User: A glutamate on one helix of my target, a response regulator receiver protein from Desulfobulbaceae, faces both a lysine and an aspartate of an antibody Fv. What surrounds it?

Target: MAKNVLIVEDEKLIGLMLAENVKELGCRVIGVVTNGQAAVRAVRNERPDAILMDISLDGTVDGIETARMIKAEGDIPILFFTGYQDPDLLSRADAVKPVGIVDKLDTTENIREAIRALLR

Starting Fv: VH: QVQLVQSGAEVKKPGASVKVSCKASGYTFTGYYINWVRQATGQGLEWMGNMNPDNGGTGYAQKFQGRVTMTRNTSISTAYMELSSLRSEDTAVYYCARRPKWRFDGAFYEMDVWGQGTTVTVSS VL: QSVLTQPPSVSAAPGQKVTISCSGSSSNIGRRLVYWYQQLPGTAPKLLIYDDYFRASGIPDRFSGSKSGTSATLGITGLQTGDEADYYCGTTDSARSNTYVFGGGTKLTVL

A model of the two together, with the target as the first chain:
């Protein structure tokens, strides 16, 4: 059974790259949304099997708070992505108990490997 | 217990090659990068490169491009570092160390487990 | 010529405190996480501090890490003779394709 994956990423090229890697792994991308409010709505409407979440989303709710809100309503696996390394931000992200946190600056091949390993 | 165990000391002549092994146990070998770091007598630590055991991908420090090859055999959980065209200044202790491929359980870029080191002496 | 600059040596008496600095740039310490390693004589390095200031498992709270701008600092209070070692900072460097870089190391002598 193919897993349904939601991608929450406000950088268009990163979102497209993540979507292609998810599809190559035999999963379905149910959406690529760019903010936390859209992510919460998509989870409520579509109930994805897993979420790829940018920590540093624009808007009133960042990716960590978005993930916290989502997990309060159901235990969905979340993989975080970050391009900025701040120990306090990462400590907040760890508290959400994600499957992992992936460096956006890693190679495309290693990012795909991380998605495969963490979403199994 | 998580552990990296390296091959024994080597004595080589200038121009030769050396291949150091690093056997992992107690963890999922393909889940961590293997880094190679060397240290000449009385000197600091020098990062040489890393290798991804799952796909064999490598990243080498510029100083070692063209002379270093990092490989693995996943069936025996072993990483290898080969340094060619050896010179006297390559005399050093060579360490392997694991580093997480991505952040999980509070870990990201730290080298938390190191091998015991392999002394390589290059002399004529 | 290390990418990260540390003093070659520091010293203090048992019970005192020392700090060890690590100076870098905006491409490394200024935006990447800093790690500190302790190397006792004749042994492999051991992780001491991760993510700028968190202590590794089993490291007593008299060891601390901090960061300001492009500089990081390791603090050791209540010095013991067993703290005599070489100390290295490490991080990744975005100007060097995210490769790992070490400081030159600092020899701590406990007098």
């Amino acid at each position: 059974m193919a897993k349904n994956v939601l991608i929450v990423e406000d950088e268009k090229l990163i979102g497209l790259m993540l979507a292609e890697n998810v599809k190559e792994l035999g999963c379905r991308v149910i959406g690529v949304v760019t903010n936390g409010q859209a992510a919460v709505r998509a989870v409520r409407n579509e109930r994805p099997d897993a979420i790829l979440m940018d920590i540093s989303l624009d808007g009133t709710v960042d990716g960590i708070e978005t993930a916290r809100m989502i997990k309060a309503e159901g235990d969905i696996p979340i993989l975080f992505f970050t391009g900025y390394q701040d120990p306090d931000l990462l400590s907040r992200a760890d508290a959400v108990k994600p499957v992992g946190i992936v460096d956006k600056l890693d190679t495309t091949e290693n990012i795909r490997e991380a998605i495969r390993a963490l979403l199994r | 217990q998580v552990q990296l165990v390296q091959s024994g000391a080597e004595v080589k002549k200038p121009g030769a090659s050396v291949k150091v092994s690093c056997k992992a146990s107690g963890y999922t070998f393909t889940g961590y990068y293997i880094n190679w770091v060397r240290q000449a007598t009385g000197q600091g630590l020098e990062w040489m490169g890393n290798m991804n055991p799952d796909n064999g991908g490598t990243g080498y420090a510029q100083k070692f491009q063209g002379r270093v090859t990092m490989t693995r055999n996943t069936s025996i959980s072993t990483a290898y570092m080969e340094l060619s065209s050896l010179r006297s200044e390559d005399t050093a202790v060579y360490y392997c160390a694991r580093r997480p491929k991505w952040r999980f359980d509070g870990a990201f870029y730290e080298m938390d487990v190191w091998g015991q080191g392999t002394t390589v002496t290059v002399s004529s | 010529q290390s990418v990260l600059t540390q003093p070659p040596s520091v010293s203090a008496a048992p019970g005192q405190k020392v700090t060890i600095s690590c100076s870098g740039s905006s491409s490394n310490i200024g935006r990447r996480l800093v790690y500190w390693y302790q190397q006792l004589p004749g042994t492999a390095p051991k992780l001491l501090i991760y993510d700028d200031y968190f202590r590794a498992s089993g490291i007593p709270d008299r060891f601390s890490g901090s960061k300001s701008g492009t500089s990081a600092t390791l603090g050791i209070t209540g010095l013991q003779t067993g703290d005599e070692a070489d100390y290295y900072c490490g991080t990744t460097d975005s100007a060097r394709s995210n490769t790992y870089v070490f400081g030159g190391g600092t020899k701590l002598t406990v007098l």

Advisor: That is target E113, with each chain numbered sequentially rather than by an antibody scheme. Beside it lies a nonpolar patch including V102, A114 and L118, under the third heavy-chain loop. The light chain sits around target P87, on a helix that also carries the acidic D88 and D94. Every structure and outcome here is a computed prediction, with no laboratory measurement behind it.

User: The first trial combines Y to K at heavy position 33, L to I at light 33 and F to R at light 54. Does it improve binding?

Advisor: No, predicted binding is far worse. Heavy Y33 normally hydrogen-bonds to target N110, light L33 rests against target Q85, P87 and L90, and light F54 grazes P87 and S91. The variant cannot be placed reliably, and no single mutation can be blamed. The starting Fv remains the template, the design on which the next trial builds.

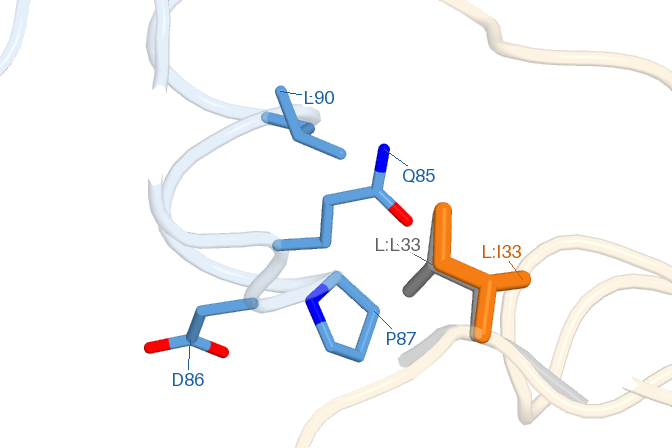
Light L33 to I, overlaid on the template's pose near target Q85, P87 and L90, with the old side chain gray, the new one orange and target residues blue. In every panel, a dashed line is a polar contact in that particular model; only those that persist from model to model count as bonds in the text.

User: Is F to R at heavy position 108 bad news for binding?

Advisor: No, it is good news: predicted binding improves. The phenylalanine has no lasting contact with the target, whereas arginine forms a salt bridge with target D94, already a partner of heavy R103. A long, positive side chain seems to suit this acidic spot. Heavy R108 joins the template.

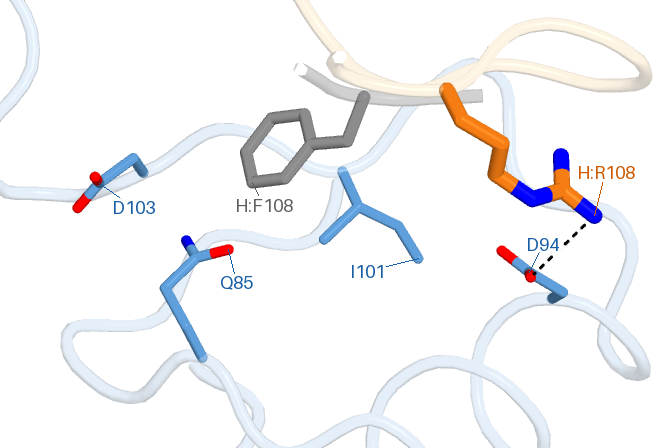
Heavy F108 to R, with target Q85, D94, I101 and D103.

User: Might the variant with D to G at light position 52 bind more poorly?

Advisor: Yes, much poorer binding is expected. The aspartate lies against target P87, and glycine gives that up. Light Y53 also loses its hydrogen bond to target D88, and light F54 its packing on P87. Heavy N52 and Y109 gain contacts with target E113 and Q85 respectively, apparently too little to compensate. Glycine may loosen this whole light-chain loop.

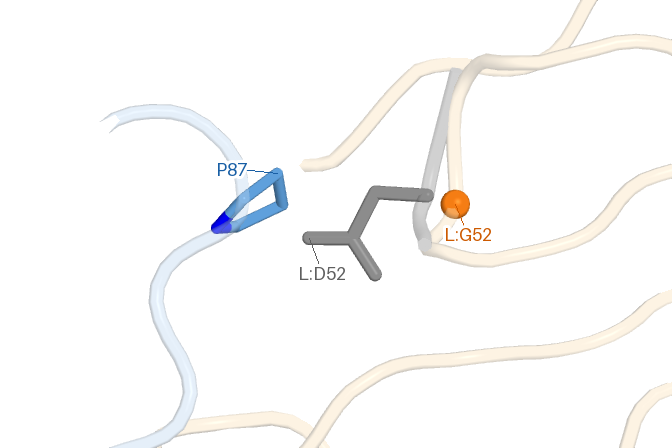
Light D52 to G, beside target P87.

User: Does W to L at heavy position 102 improve binding?

Advisor: No, it makes predicted binding far worse. The tryptophan spreads across target V102, E113 and A114. With leucine, no dependable arrangement of the complex emerges. Leucine is also hydrophobic, so the breadth of the indole ring probably matters.

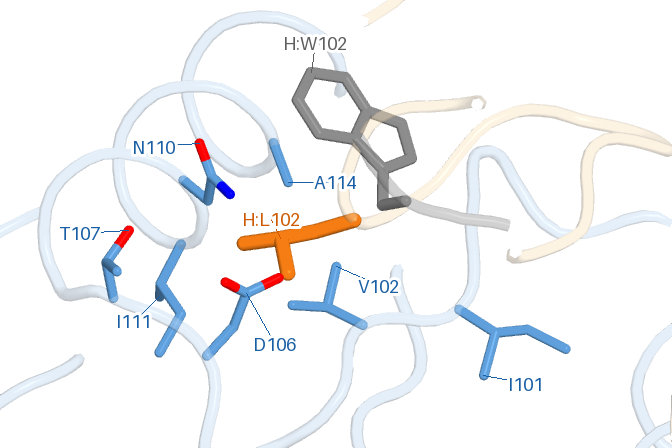
Heavy W102 to L, overlaid on the template's pose near target V102, N110 and A114.

User: Is D to F at light position 51 bad news?

Advisor: Yes, very bad news in the prediction, which leaves the binding position uncertain. The aspartate only brushes target P87, so its contacts do not explain a loss this large.

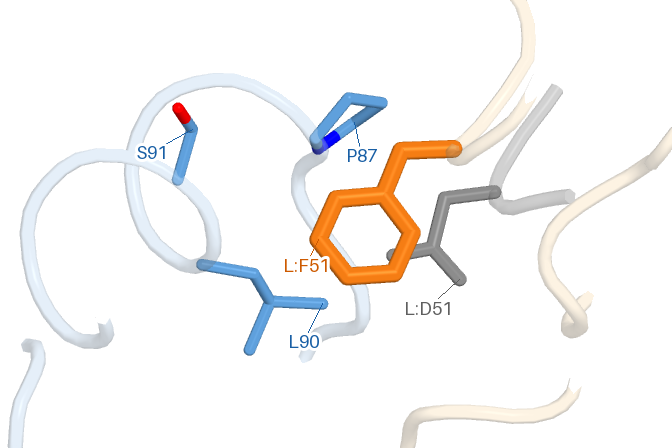
Light D51 to F, with target P87, L90 and S91.

User: Should I expect weaker binding from D to V at light position 52?

Advisor: No, predicted binding is similar. Valine sits against target P87 just as aspartate does. Together with the glycine result, this suggests that having a side chain here matters more than its charge. The template keeps its aspartate.

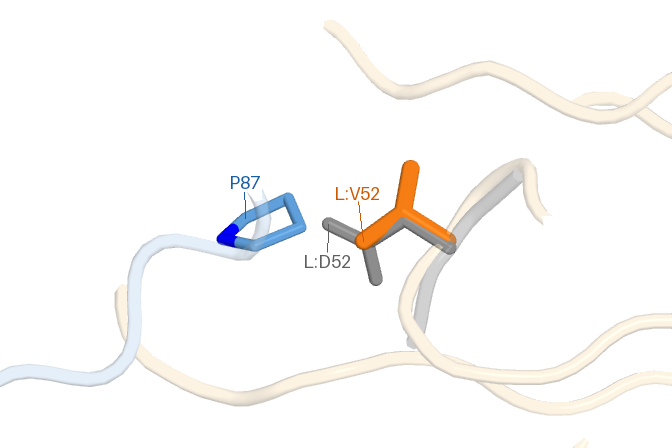
Light D52 to V, beside target P87.

User: Does binding improve with W to L at heavy position 102, L to I at light 33 and F to R at light 54 together?

Advisor: No, it is predicted to be far worse, with no trustworthy placement. The mutations alter both heavy W102's patch and the light-chain packing around target Q85, P87 and S91. The heavy-chain mutation is already very damaging alone, so this trial says little about the other two.

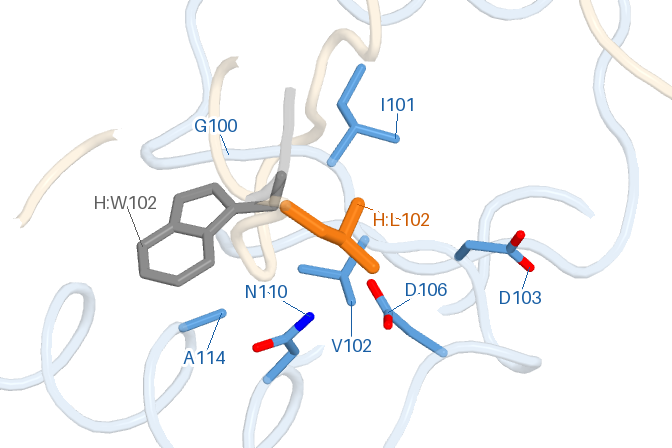
Heavy W102 to L, overlaid on the template's pose near target I101, V102 and A114.

User: Is K to Y at heavy position 101 bad for binding?

Advisor: Yes, modelled binding falls sharply. The lysine forms a salt bridge with target E113, while the tyrosine variant has no clear docking position. Losing the positive charge is a likely cause, though the ring may also fit badly.

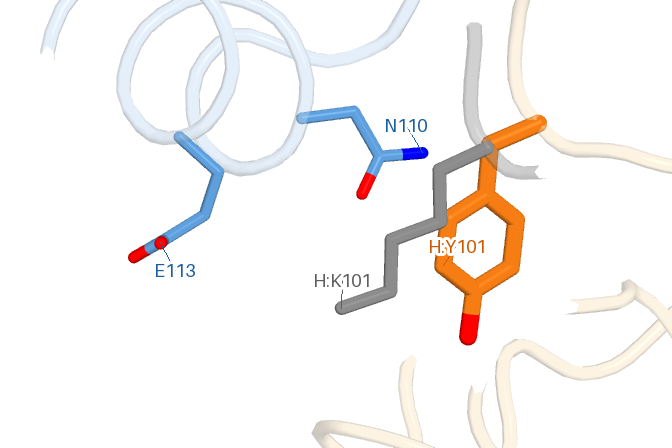
Heavy K101 to Y, with target N110 and E113.

User: Might D to L at light position 51 weaken binding?

Advisor: Yes, far weaker binding is expected. Like phenylalanine, leucine leaves the complex poorly defined, which the aspartate's faint contact with target P87 cannot account for. Perhaps the aspartate supports the loop's shape in a way these hydrophobic residues cannot.

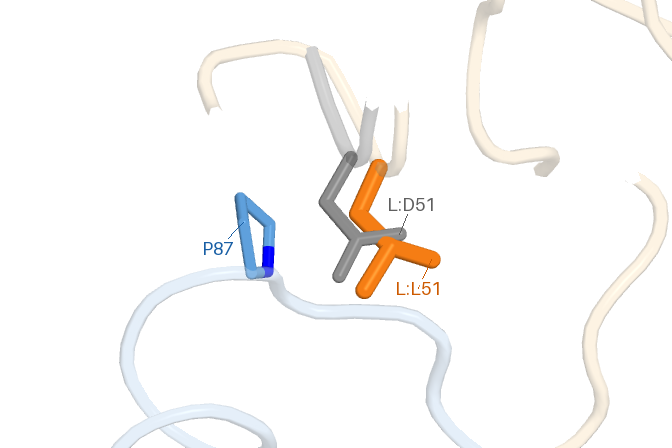
Light D51 to L, overlaid on the template's pose beside target P87.

User: Does K to H at heavy position 101 strengthen binding?

Advisor: No, computed binding is much worse, and the variant finds no convincing fit. Histidine is shorter than lysine and mostly uncharged at neutral pH. As with tyrosine, the probable loss is a positive charge that reaches target E113.

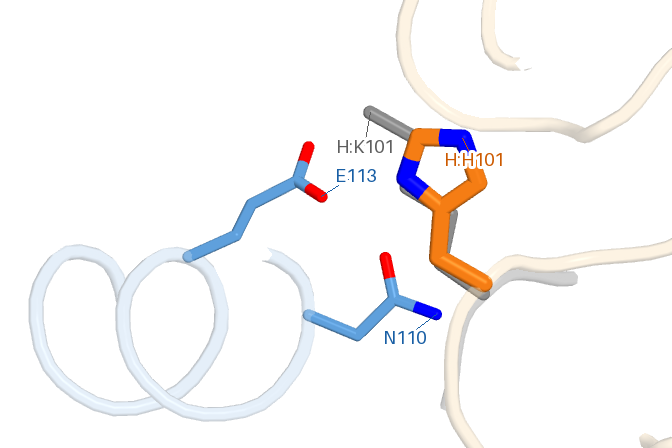
Heavy K101 to H, with target N110 and E113.

User: Is it bad news to combine W to Q at heavy position 102, R to E at heavy 108 and D to S at light 51?

Advisor: Yes, predicted binding drops steeply, and the new contacts cannot be read reliably. Glutamine replaces the ring covering the nonpolar patch, glutamate reverses the charge that pairs with target D94, and serine alters a sensitive position near target P87. Each could hurt, but this trial does not separate them.

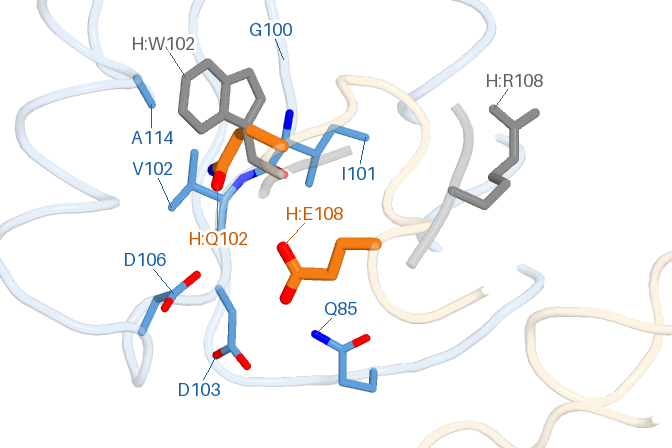
Heavy W102 to Q and R108 to E, overlaid on the template's pose near target Q85, V102, D103 and A114.

User: Might the variant with R to H at light position 31 bind more poorly?

Advisor: No, it is expected to bind about as well. Both residues merely skim target Q85, which suggests a tolerant spot at the edge of the interface. The template still carries only the heavy R108 mutation.

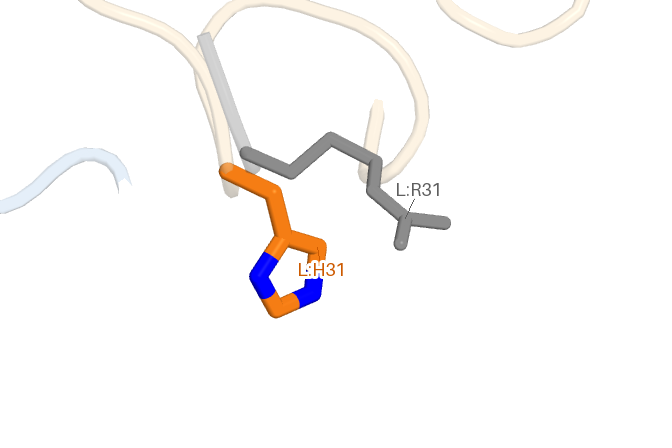
Light R31 to H, with no target residue close enough to be drawn.

User: Does D to P at heavy position 54 improve binding?

Advisor: Yes, predicted binding improves. The aspartate presses against target E113, putting like charges together, whereas proline is neutral and hardly reaches it. Nearby, heavy N52 gains a hydrogen bond to E113, and heavy N55 to target E109. Reduced repulsion may be responsible, perhaps helped by a stiffer loop. The proline enters the template.

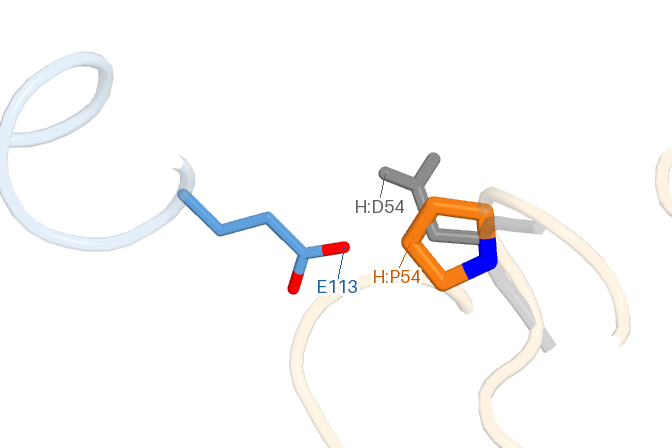
Heavy D54 to P, beside target E113.

User: Is the combination of Y to A at heavy position 33, N to D at heavy 52 and D to F at light 52 bad news?

Advisor: Yes, the predicted loss is large. Alanine drops the hydrogen bond to target N110. Heavy position 52 trades hydrogen bonds with target E109 and E113 for a negative charge near E113. Light F52 still meets target P87, but light Y53 loses its bond to target D88 and light F54 its hold on P87. The blame may be shared, and none of these mutations is kept.

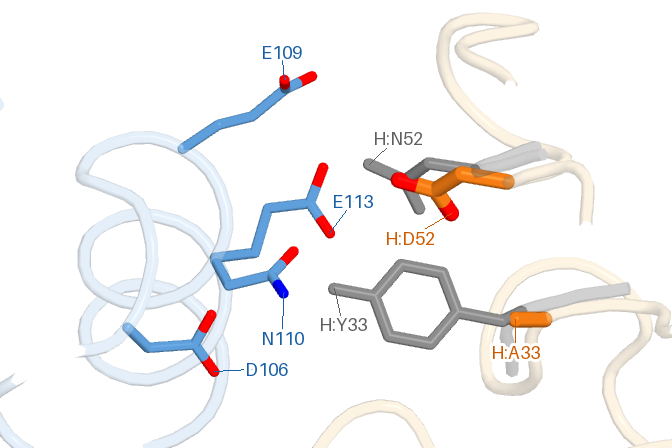
Heavy N52 to D and Y33 to A, with target D106, E109, N110 and E113.

User: Might binding be poorer with G to I at heavy position 31, P back to D at heavy 54 and Y to K at light 53?

Advisor: No, better binding is expected, and this becomes the template. Light K53 stays against target P87 and replaces the hydrogen bond to target D88 with a salt bridge. Heavy I31 just reaches target A117, where glycine has no stable contact. Heavy D54 again crowds target E113, but now also pairs with target R116, which may offset the repulsion. Heavy K101 gains packing on E113, and heavy W102 and F104 on target L118. The gain cannot be assigned to any one mutation.

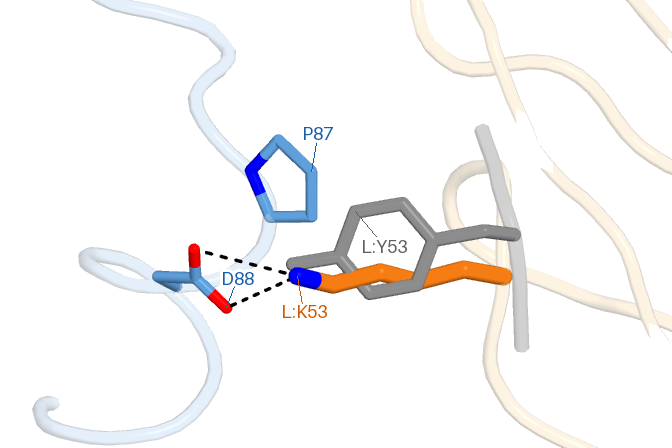
Light Y53 to K, with target P87 and D88.

User: Which design comes out best overall?

Advisor: That last one, predicted to bind far better than the start, with a confidently modelled interface. It differs from the starting Fv by heavy I31, heavy R108 and light K53.

Final Fv: VH: QVQLVQSGAEVKKPGASVKVSCKASGYTFTIYYINWVRQATGQGLEWMGNMNPDNGGTGYAQKFQGRVTMTRNTSISTAYMELSSLRSEDTAVYYCARRPKWRFDGARYEMDVWGQGTTVTVSS VL: QSVLTQPPSVSAAPGQKVTISCSGSSSNIGRRLVYWYQQLPGTAPKLLIYDDKFRASGIPDRFSGSKSGTSATLGITGLQTGDEADYYCGTTDSARSNTYVFGGGTKLTVL

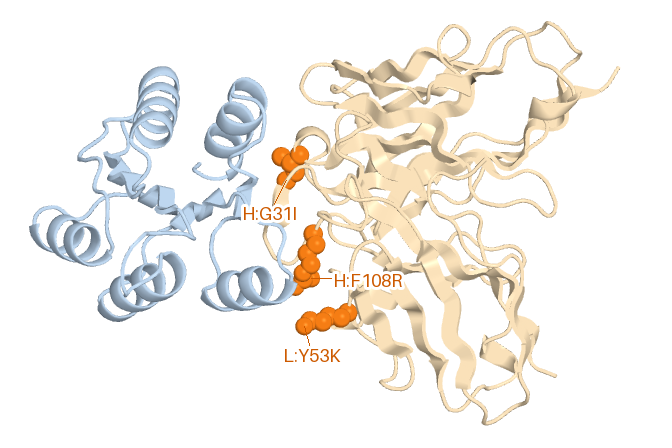
The final complex, with the target pale blue, the binder pale orange and the side chains that differ from the start as orange spheres.

User: So what does this target want from a binder?

Advisor: The predictions favor long, positive side chains facing its acids: heavy K101 at target E113, heavy R103 and R108 at target D94, and probably light K53 at target D88. They also favor a broad aromatic ring, heavy W102, on the nonpolar patch, and packing around target P87 from light positions 33 and 52 to 54. Aspartate or valine serves at light 52. Heavy 54 seems to depend on context: proline helps as a single mutation, yet the best design has an aspartate paired with target R116.

They argue against shrinking heavy W102, replacing heavy K101 with a neutral ring, putting glycine at light 52, or making light D51 hydrophobic, however slight its contact with the target.